Side-chain replacements in a nanobody designed against a Streptomyces DUF6299 protein

The starting design is a nanobody (VHH) modelled against a DUF6299 domain-containing protein from Streptomyces, possibly just one domain of it.

Target sequence: MTETVTVDAPARLAADGNVTVSGTYRCADSKGPTFVSSSIGQKDSTNRYAIGGTVAECDGKVHRWENKSKPAPATLKRGKADVEATIVELRPMEGLGGLPLPHFHAALKKNVTLSKA

Starting nanobody: QVQLVESGGGLVQAGGSLKVSCAASGRTSSIYVSAWFRQAPGKEREFVSGIDRDGSTYYADSVKGRFTISRDNTKNTVSLQMDSLKPEDTAVYYCAALDLFESLGRFGGGLNYWGQGTQVTVSS

Predicted starting complex, target first:
Amino acid sequence: MTETVTVDAPARLAADGNVTVSGTYRCADSKGPTFVSSSIGQKDSTNRYAIGGTVAECDGKVHRWENKSKPAPATLKRGKADVEATIVELRPMEGLGGLPLPHFHAALKKNVTLSKA
Amino acid sequence: QVQLVESGGGLVQAGGSLKVSCAASGRTSSIYVSAWFRQAPGKEREFVSGIDRDGSTYYADSVKGRFTISRDNTKNTVSLQMDSLKPEDTAVYYCAALDLFESLGRFGGGLNYWGQGTQVTVSS
Repeated sequence: MTETVTVDAPARLAADGNVTVSGTYRCADSKGPTFVSSSIGQKDSTNRYAIGGTVAECDGKVHRWENKSKPAPATLKRGKADVEATIVELRPMEGLGGLPLPHFHAALKKNVTLSKA
Repeated sequence: QVQLVESGGGLVQAGGSLKVSCAASGRTSSIYVSAWFRQAPGKEREFVSGIDRDGSTYYADSVKGRFTISRDNTKNTVSLQMDSLKPEDTAVYYCAALDLFESLGRFGGGLNYWGQGTQVTVSS
């Protein structure tokens, strides 16, 4: 079974500065808490902004994710952007007594348009 | 951002006890795991103990029964009580934390905040 994460185009920038990114995901065989994590950046900026997180259900089925947050300082503009999305599990590590550490199930980088919400 | 500051290191006789503490500041509400690692001269950094958001505790086999990790949520502090200390416990002890919502999680050792370390020296 192939694990995947997708990113919808466009991403949304609201008048209040909130950014929404979304897509679909599918994962399986998770042993710990798992999330869809995302970030957004633009070519004219050196900064990337983390955009929320969605709790992932890793049952082998396709689900939707949606992350929303207001980056501060808000320097994002409508136009071209890129989104990075990752399905990340906090997996118990046997060699560390079970301490949960990040394990990724899938990742995607995608160019999108950041559009008016 | 999270900043981690260790304290409590020092010199102690073998068989003695010492408590090291790690104070967290900044956006501490998104910390999911806090942990202690140590590094002796000429050796790789090794896991000592950890505590997760639910309060579950984790120990390396070499310290089980001698070390106790604890958390004080009112002070945003994670402490390591080290009893029955041995010369082989001599190391720099590092506090580390995992922020749940950092983008692009790293594989293997993916704790994304680290303190500067505190020296613990156990003499014979």

The nanobody sits on a largely hydrophobic stretch of the target, from Leu96 to Pro102. Its framework Phe47 lies against target Leu96 and Leu99, Val33 of CDR1 against target Leu99 and Pro100, and Tyr58 of CDR2 along target Gly98, Leu99 and Pro100. From CDR3, Leu98 meets target Pro102 and Leu111 meets target Leu101, while the nanobody's Tyr32 and Leu100 share target Leu90.

All structures and binding effects here are model predictions, and experiments might show otherwise. Numbering is sequential along each chain and follows no antibody scheme. Every replacement is made in the nanobody and judged against the parent sequence, the best design up to that round.

Round 1. Asp52Asn in CDR2 with Leu98Ile in CDR3 is predicted to destabilize the complex. In the parent, Asp52 grazes target Pro100 and Leu98 rests on target Pro102, but the variant cannot be placed reliably. Losing a charge or moving a branch closer to the backbone could each disturb the fit, and the two effects cannot be separated.

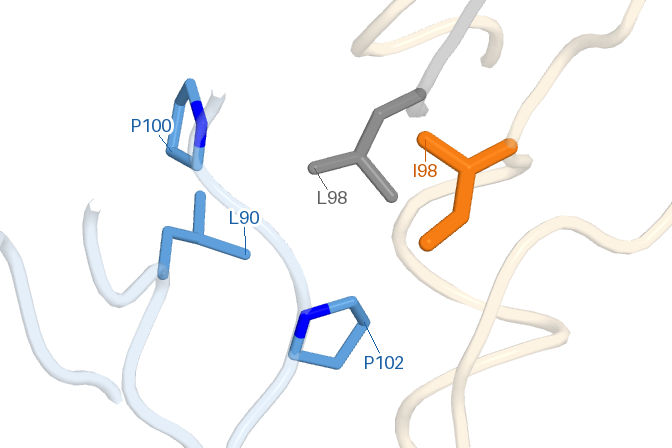
Leu98Ile beside target Leu90, Pro100 and Pro102, with the old side chain gray, the new one orange and target residues blue. These views use one predicted model apiece and draw its polar contacts as dashes; the text goes by what most predictions agree on, which may be fewer bonds.

Round 2. Arg106Tyr, in CDR3, is predicted to be neutral. The arginine has no consistent partner on the target, and the tyrosine only brushes target Thr86 and Phe104. The ring probably buries too little surface to matter, and the starting design remains the parent.

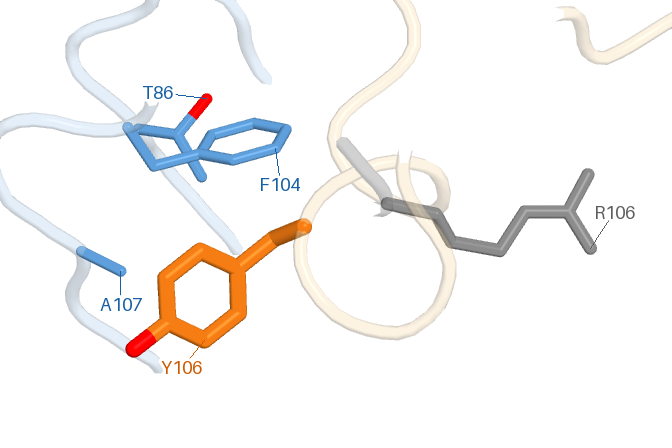
Arg106Tyr near target Thr86, Phe104 and Ala107, with the old binder superposed on the new pose.

Round 3. Together, the CDR3 replacements Leu104Gln and Gly110Ala are predicted to be neutral. Leu104 only skims target Ser37 and Thr86, whereas the glutamine hydrogen-bonds to that serine. However, Ala110 lacks the glycine's light touch on target Leu101 and Pro102, and the nanobody's Leu111 loses its packing against target Leu101. Gain and loss may cancel, and neither replacement is kept.

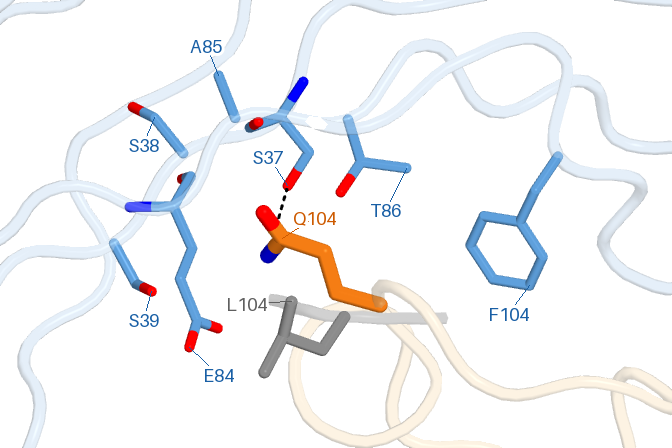
Leu104Gln among target residues including Ser37, Glu84, Thr86 and Phe104.

Round 4. Gly50Phe in CDR2 with Arg106Ile in CDR3 is predicted to be strongly deleterious. No dependable pose emerges for this variant. In the parent, Arg106 stays clear of the target, while Gly50 lies just within reach of target Leu99. Crowding by the new phenyl ring is a plausible cause, although this pair cannot establish it.

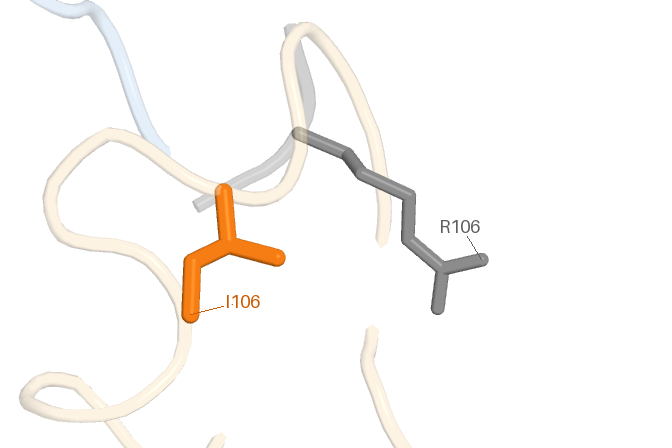
Arg106Ile with the variant superposed on the parent's pose, and no target residue near enough to draw.

Round 5. Tyr58His is predicted to leave the stability of the complex unchanged. The histidine keeps the tyrosine's contacts with target Gly98, Leu99 and Pro100, extends to target Gly97, and hydrogen-bonds to the backbone of target Gly97 and Leu99. The nanobody's Asp52 also settles against target Pro100. The new hydrogen bonds may merely replace those made to water, and Tyr58 stays.

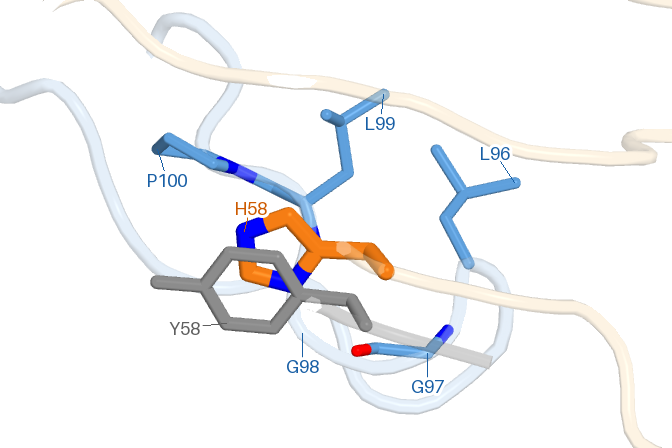
Tyr58His alongside the target segment from Leu96 to Pro100.

Round 6. On its own, Gly50Ile is predicted to destabilize the complex severely. Where the glycine lightly touches target Leu99, isoleucine leaves the nanobody without a credible pose. Both variants with a bulky residue here fare badly, which suggests that the absence of a side chain leaves room for the target's leucine or preserves the nanobody's local structure.

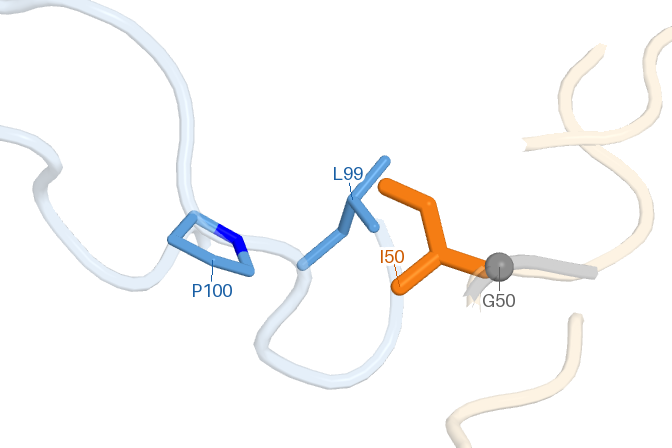
Gly50Ile near target Leu99 and Pro100, with the variant superposed on the parent's pose.

Round 7. For Tyr58Gln, the predicted effect is neutral. The glutamine lies along target Gly97, Gly98 and Leu99, giving up the tyrosine's contact with target Pro100. Since tyrosine, histidine and glutamine perform alike, covering this glycine-rich stretch apparently does not require a ring. The parent is unchanged.

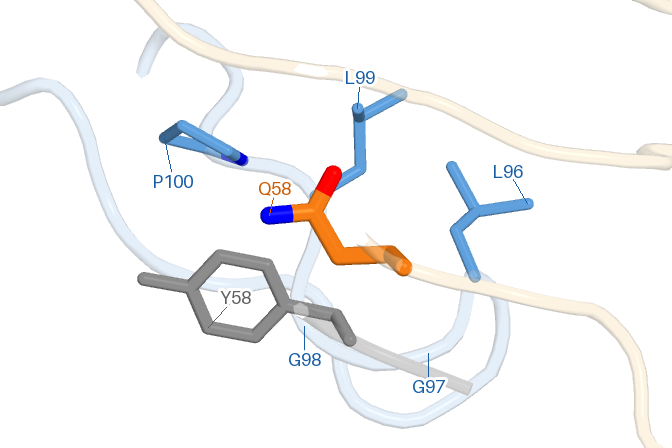
Tyr58Gln next to target Leu96, Gly97, Gly98, Leu99 and Pro100.

Round 8. Gly108Met, in CDR3, is predicted to stabilize the complex. Neither residue makes a lasting contact with the target, but the nanobody settles differently: its Phe101 now meets target Ser37, and its Leu104 presses against target Thr86 and Phe104. The benefit therefore looks indirect, perhaps because replacing a flexible glycine favors a loop shape that presents other side chains better. This variant becomes the parent sequence.

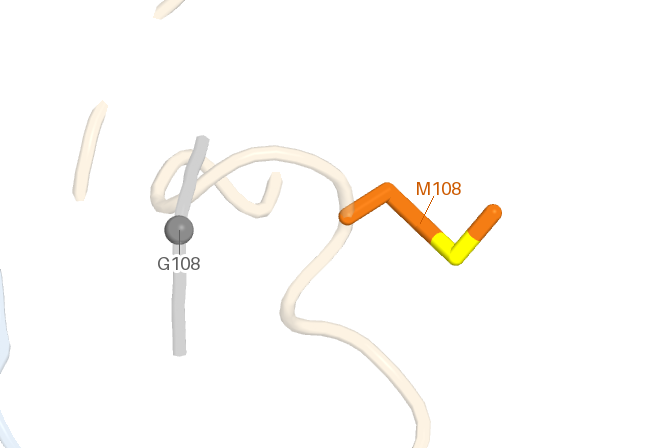
Gly108Met with the old binder superposed on the new pose, and no target residue close enough to show.

Round 9. Leu104Val is predicted to be neutral. In the new parent, Leu104 makes a backbone hydrogen bond to target Glu84 and lies against target Thr86, Phe104 and Ala107. The shorter valine holds none of these contacts consistently. The contacts do not explain why that loss costs so little, and the leucine is retained.

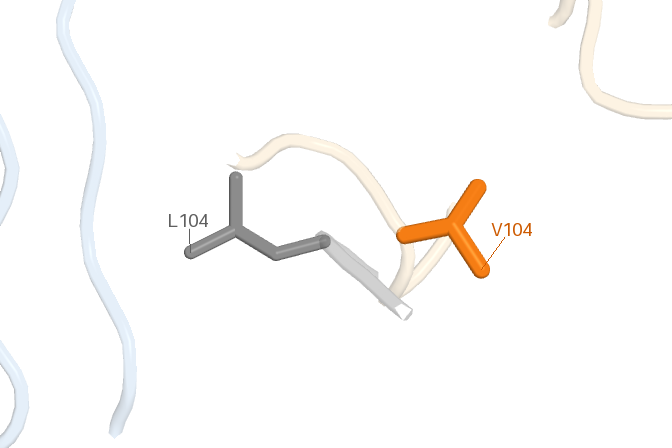
Leu104Val with the old binder superposed on the new pose, and no target residue within drawing range.

Round 10. Gly110Ser is predicted to be deleterious. The glycine grazes target Leu101 and Pro102, the serine only the proline. More happens farther back in CDR3, where Leu104 comes away from target Thr86 and Phe104, and Phe107 also leaves target Phe104. Even a small side chain here may bias the backbone and displace its neighbors, so Gly110 stays.

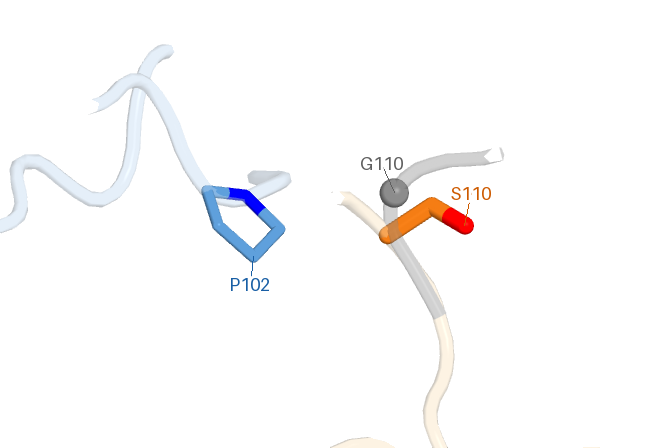
Gly110Ser beside target Pro102.

Round 11. Combining Leu104Val with Phe107Tyr is predicted to neither stabilize nor destabilize the complex. This time the valine reaches target Thr86 and Phe104, though it lacks the leucine's contacts with target Glu84 and Ala107. Tyr107 lies against target Pro102 and Phe104 just as the phenylalanine does. The hydrophobic core of the contact seems preserved, and the pair is not carried forward.

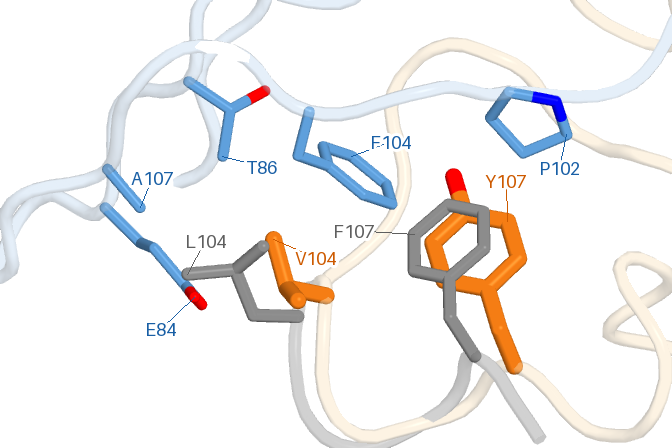
Leu104Val and Phe107Tyr with target Glu84, Thr86, Pro102, Phe104 and Ala107.

Round 12. In CDR1, Tyr32Gln is predicted to be neutral. Both side chains rest on target Leu90, and in the variant the nanobody's Leu100 also reaches target Pro102. Glutamine's methylene groups can presumably stand in for the ring against a leucine. With nothing gained overall, Tyr32 remains.

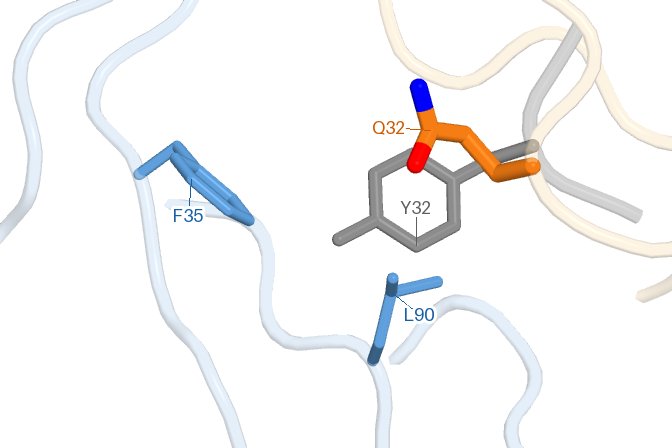
Tyr32Gln near target Phe35 and Leu90.

Round 13. The pair Ile51Tyr, in CDR2, and Gly110Met is predicted to destabilize the complex. Position 51 only grazes target Leu99 with either side chain. Met110 loses the glycine's faint contact with target Leu101 and Pro102, and the nanobody's Phe107 lifts off target Pro102 and Phe104. The resemblance to Gly110Ser points toward position 110, but Tyr51 may contribute, and both are discarded.

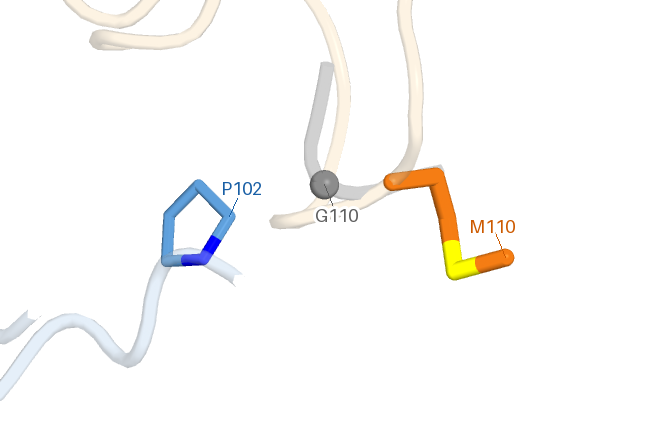
Gly110Met next to target Pro102.

Round 14. Leu100Ile and Leu111Ile, both in CDR3, are together predicted to be deleterious. Leu100 fits against target Phe35, Val88 and Leu90, and isoleucine loses the valine contact. At position 111, firm packing against target Leu101 fades to a light touch, although the nanobody's Tyr58 gains target Gly97. The earlier branch point of isoleucine may spoil the fit at either site, and both leucines stay.

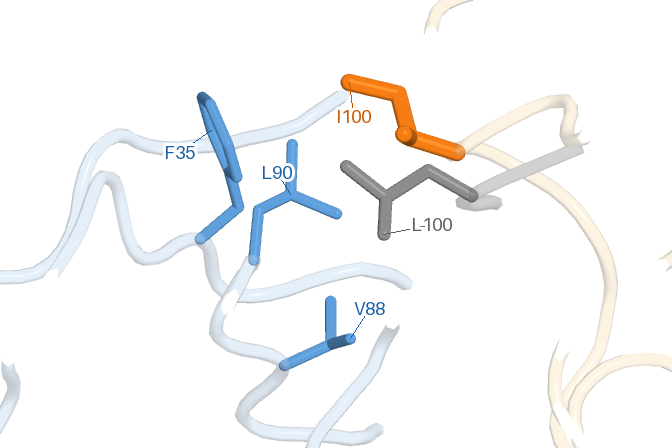
Leu100Ile against target Phe35, Val88 and Leu90.

Round 15. A large destabilization of the complex is predicted for Leu100Gln. The parent's leucine occupies the nonpolar patch of target Phe35, Val88 and Leu90, and the glutamine variant has no well-defined binding mode. An amide would probably shed water there without finding hydrogen-bond partners, so this pose appears to need a well-fitted hydrophobic side chain.

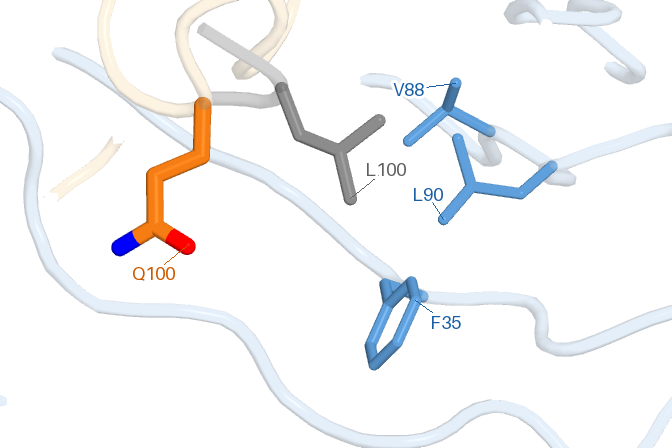
Leu100Gln by target Phe35, Val88 and Leu90, with the variant superposed on the parent's pose.

Round 16. Phe107Tyr with Gly109Val, both in CDR3, is predicted to be beneficial. The nanobody repositions, and the ring at 107 moves from target Pro102 and Phe104 to target Thr86, Phe104 and Ala107. Val109 brushes target Pro102, where the glycine brushed target Leu101. The nanobody's Phe37 gains target Leu96 and its Leu104 gains target Val88, while its Phe47 leaves target Leu99 and its Leu100 leaves target Phe35 and Leu90. Valine may stiffen the loop, but neither replacement is tested alone, so the credit belongs to the pair. Both enter the parent sequence.

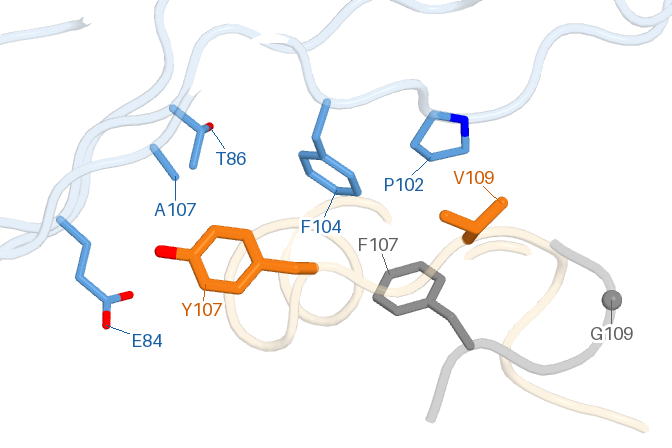
Phe107Tyr and Gly109Val with target Glu84, Thr86, Pro102, Phe104 and Ala107, the old binder superposed on the new pose.

Round 17. Gly105Leu, in CDR3, is predicted to stabilize the complex. The glycine has no regular contact with the target, and the leucine just reaches target Arg48. So light a touch hardly explains the gain, and reduced loop flexibility is a possible contributor. The replacement is kept.

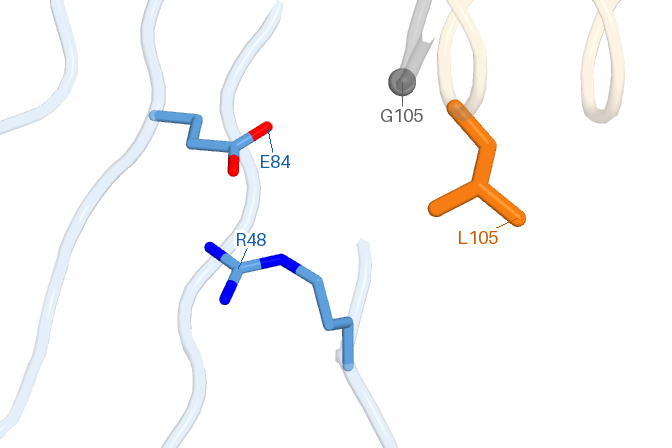
Gly105Leu near target Arg48 and Glu84.

The best design overall carries Gly105Leu, Phe107Tyr, Gly108Met and Gly109Val. It is predicted to form a far more stable complex than the starting design, with moderate confidence in the modelled interface.

Final nanobody: QVQLVESGGGLVQAGGSLKVSCAASGRTSSIYVSAWFRQAPGKEREFVSGIDRDGSTYYADSVKGRFTISRDNTKNTVSLQMDSLKPEDTAVYYCAALDLFESLLRYMVGLNYWGQGTQVTVSS

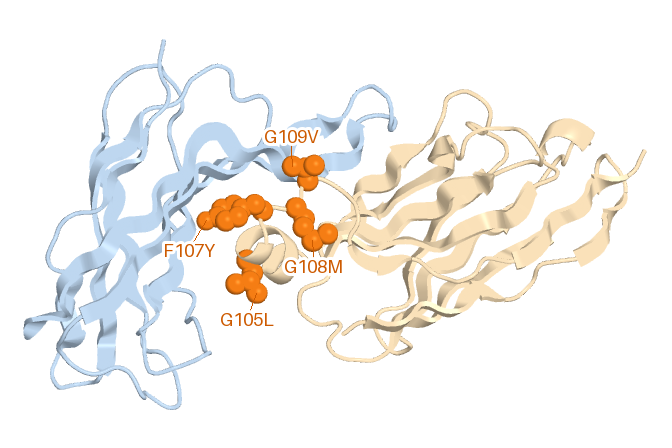
The whole final complex, with the target pale blue, the nanobody pale orange and side chains that differ from the start as orange spheres.

For this target, the predictions favor broad hydrophobic coverage of the Leu96 loop and the neighboring strands. In the final model, the nanobody's Phe37 and Phe47 meet target Leu96, and its Val33, Leu98 and Leu111 meet target Leu99, Pro102 and Leu101, respectively. Its Tyr58 covers target Gly97 to Pro100 and its Tyr32 covers target Leu90, and both positions tolerate glutamine in earlier parents. The nanobody's Leu104, Tyr107 and Val109 gather around target Phe104, with the leucine also reaching target Ser37 and Val88. The tyrosine supplies both a ring against target Thr86 and Ala107 and a hydrogen bond to target Glu84.

The predictions also favor nonpolar side chains in place of the CDR3 glycines at 105 and 108, and at 109 alongside Tyr107, apparently in part through loop shape. They favor keeping Gly50 and Gly110, although alanine at 110 is tolerated alongside Gln104. They disfavor bulk at nanobody position 50, the isoleucine pair at 100 and 111, and glutamine at 100, at least in the pose where that residue faces the target's nonpolar patch. Added hydrogen bonds alone bring no predicted gain at nanobody position 58.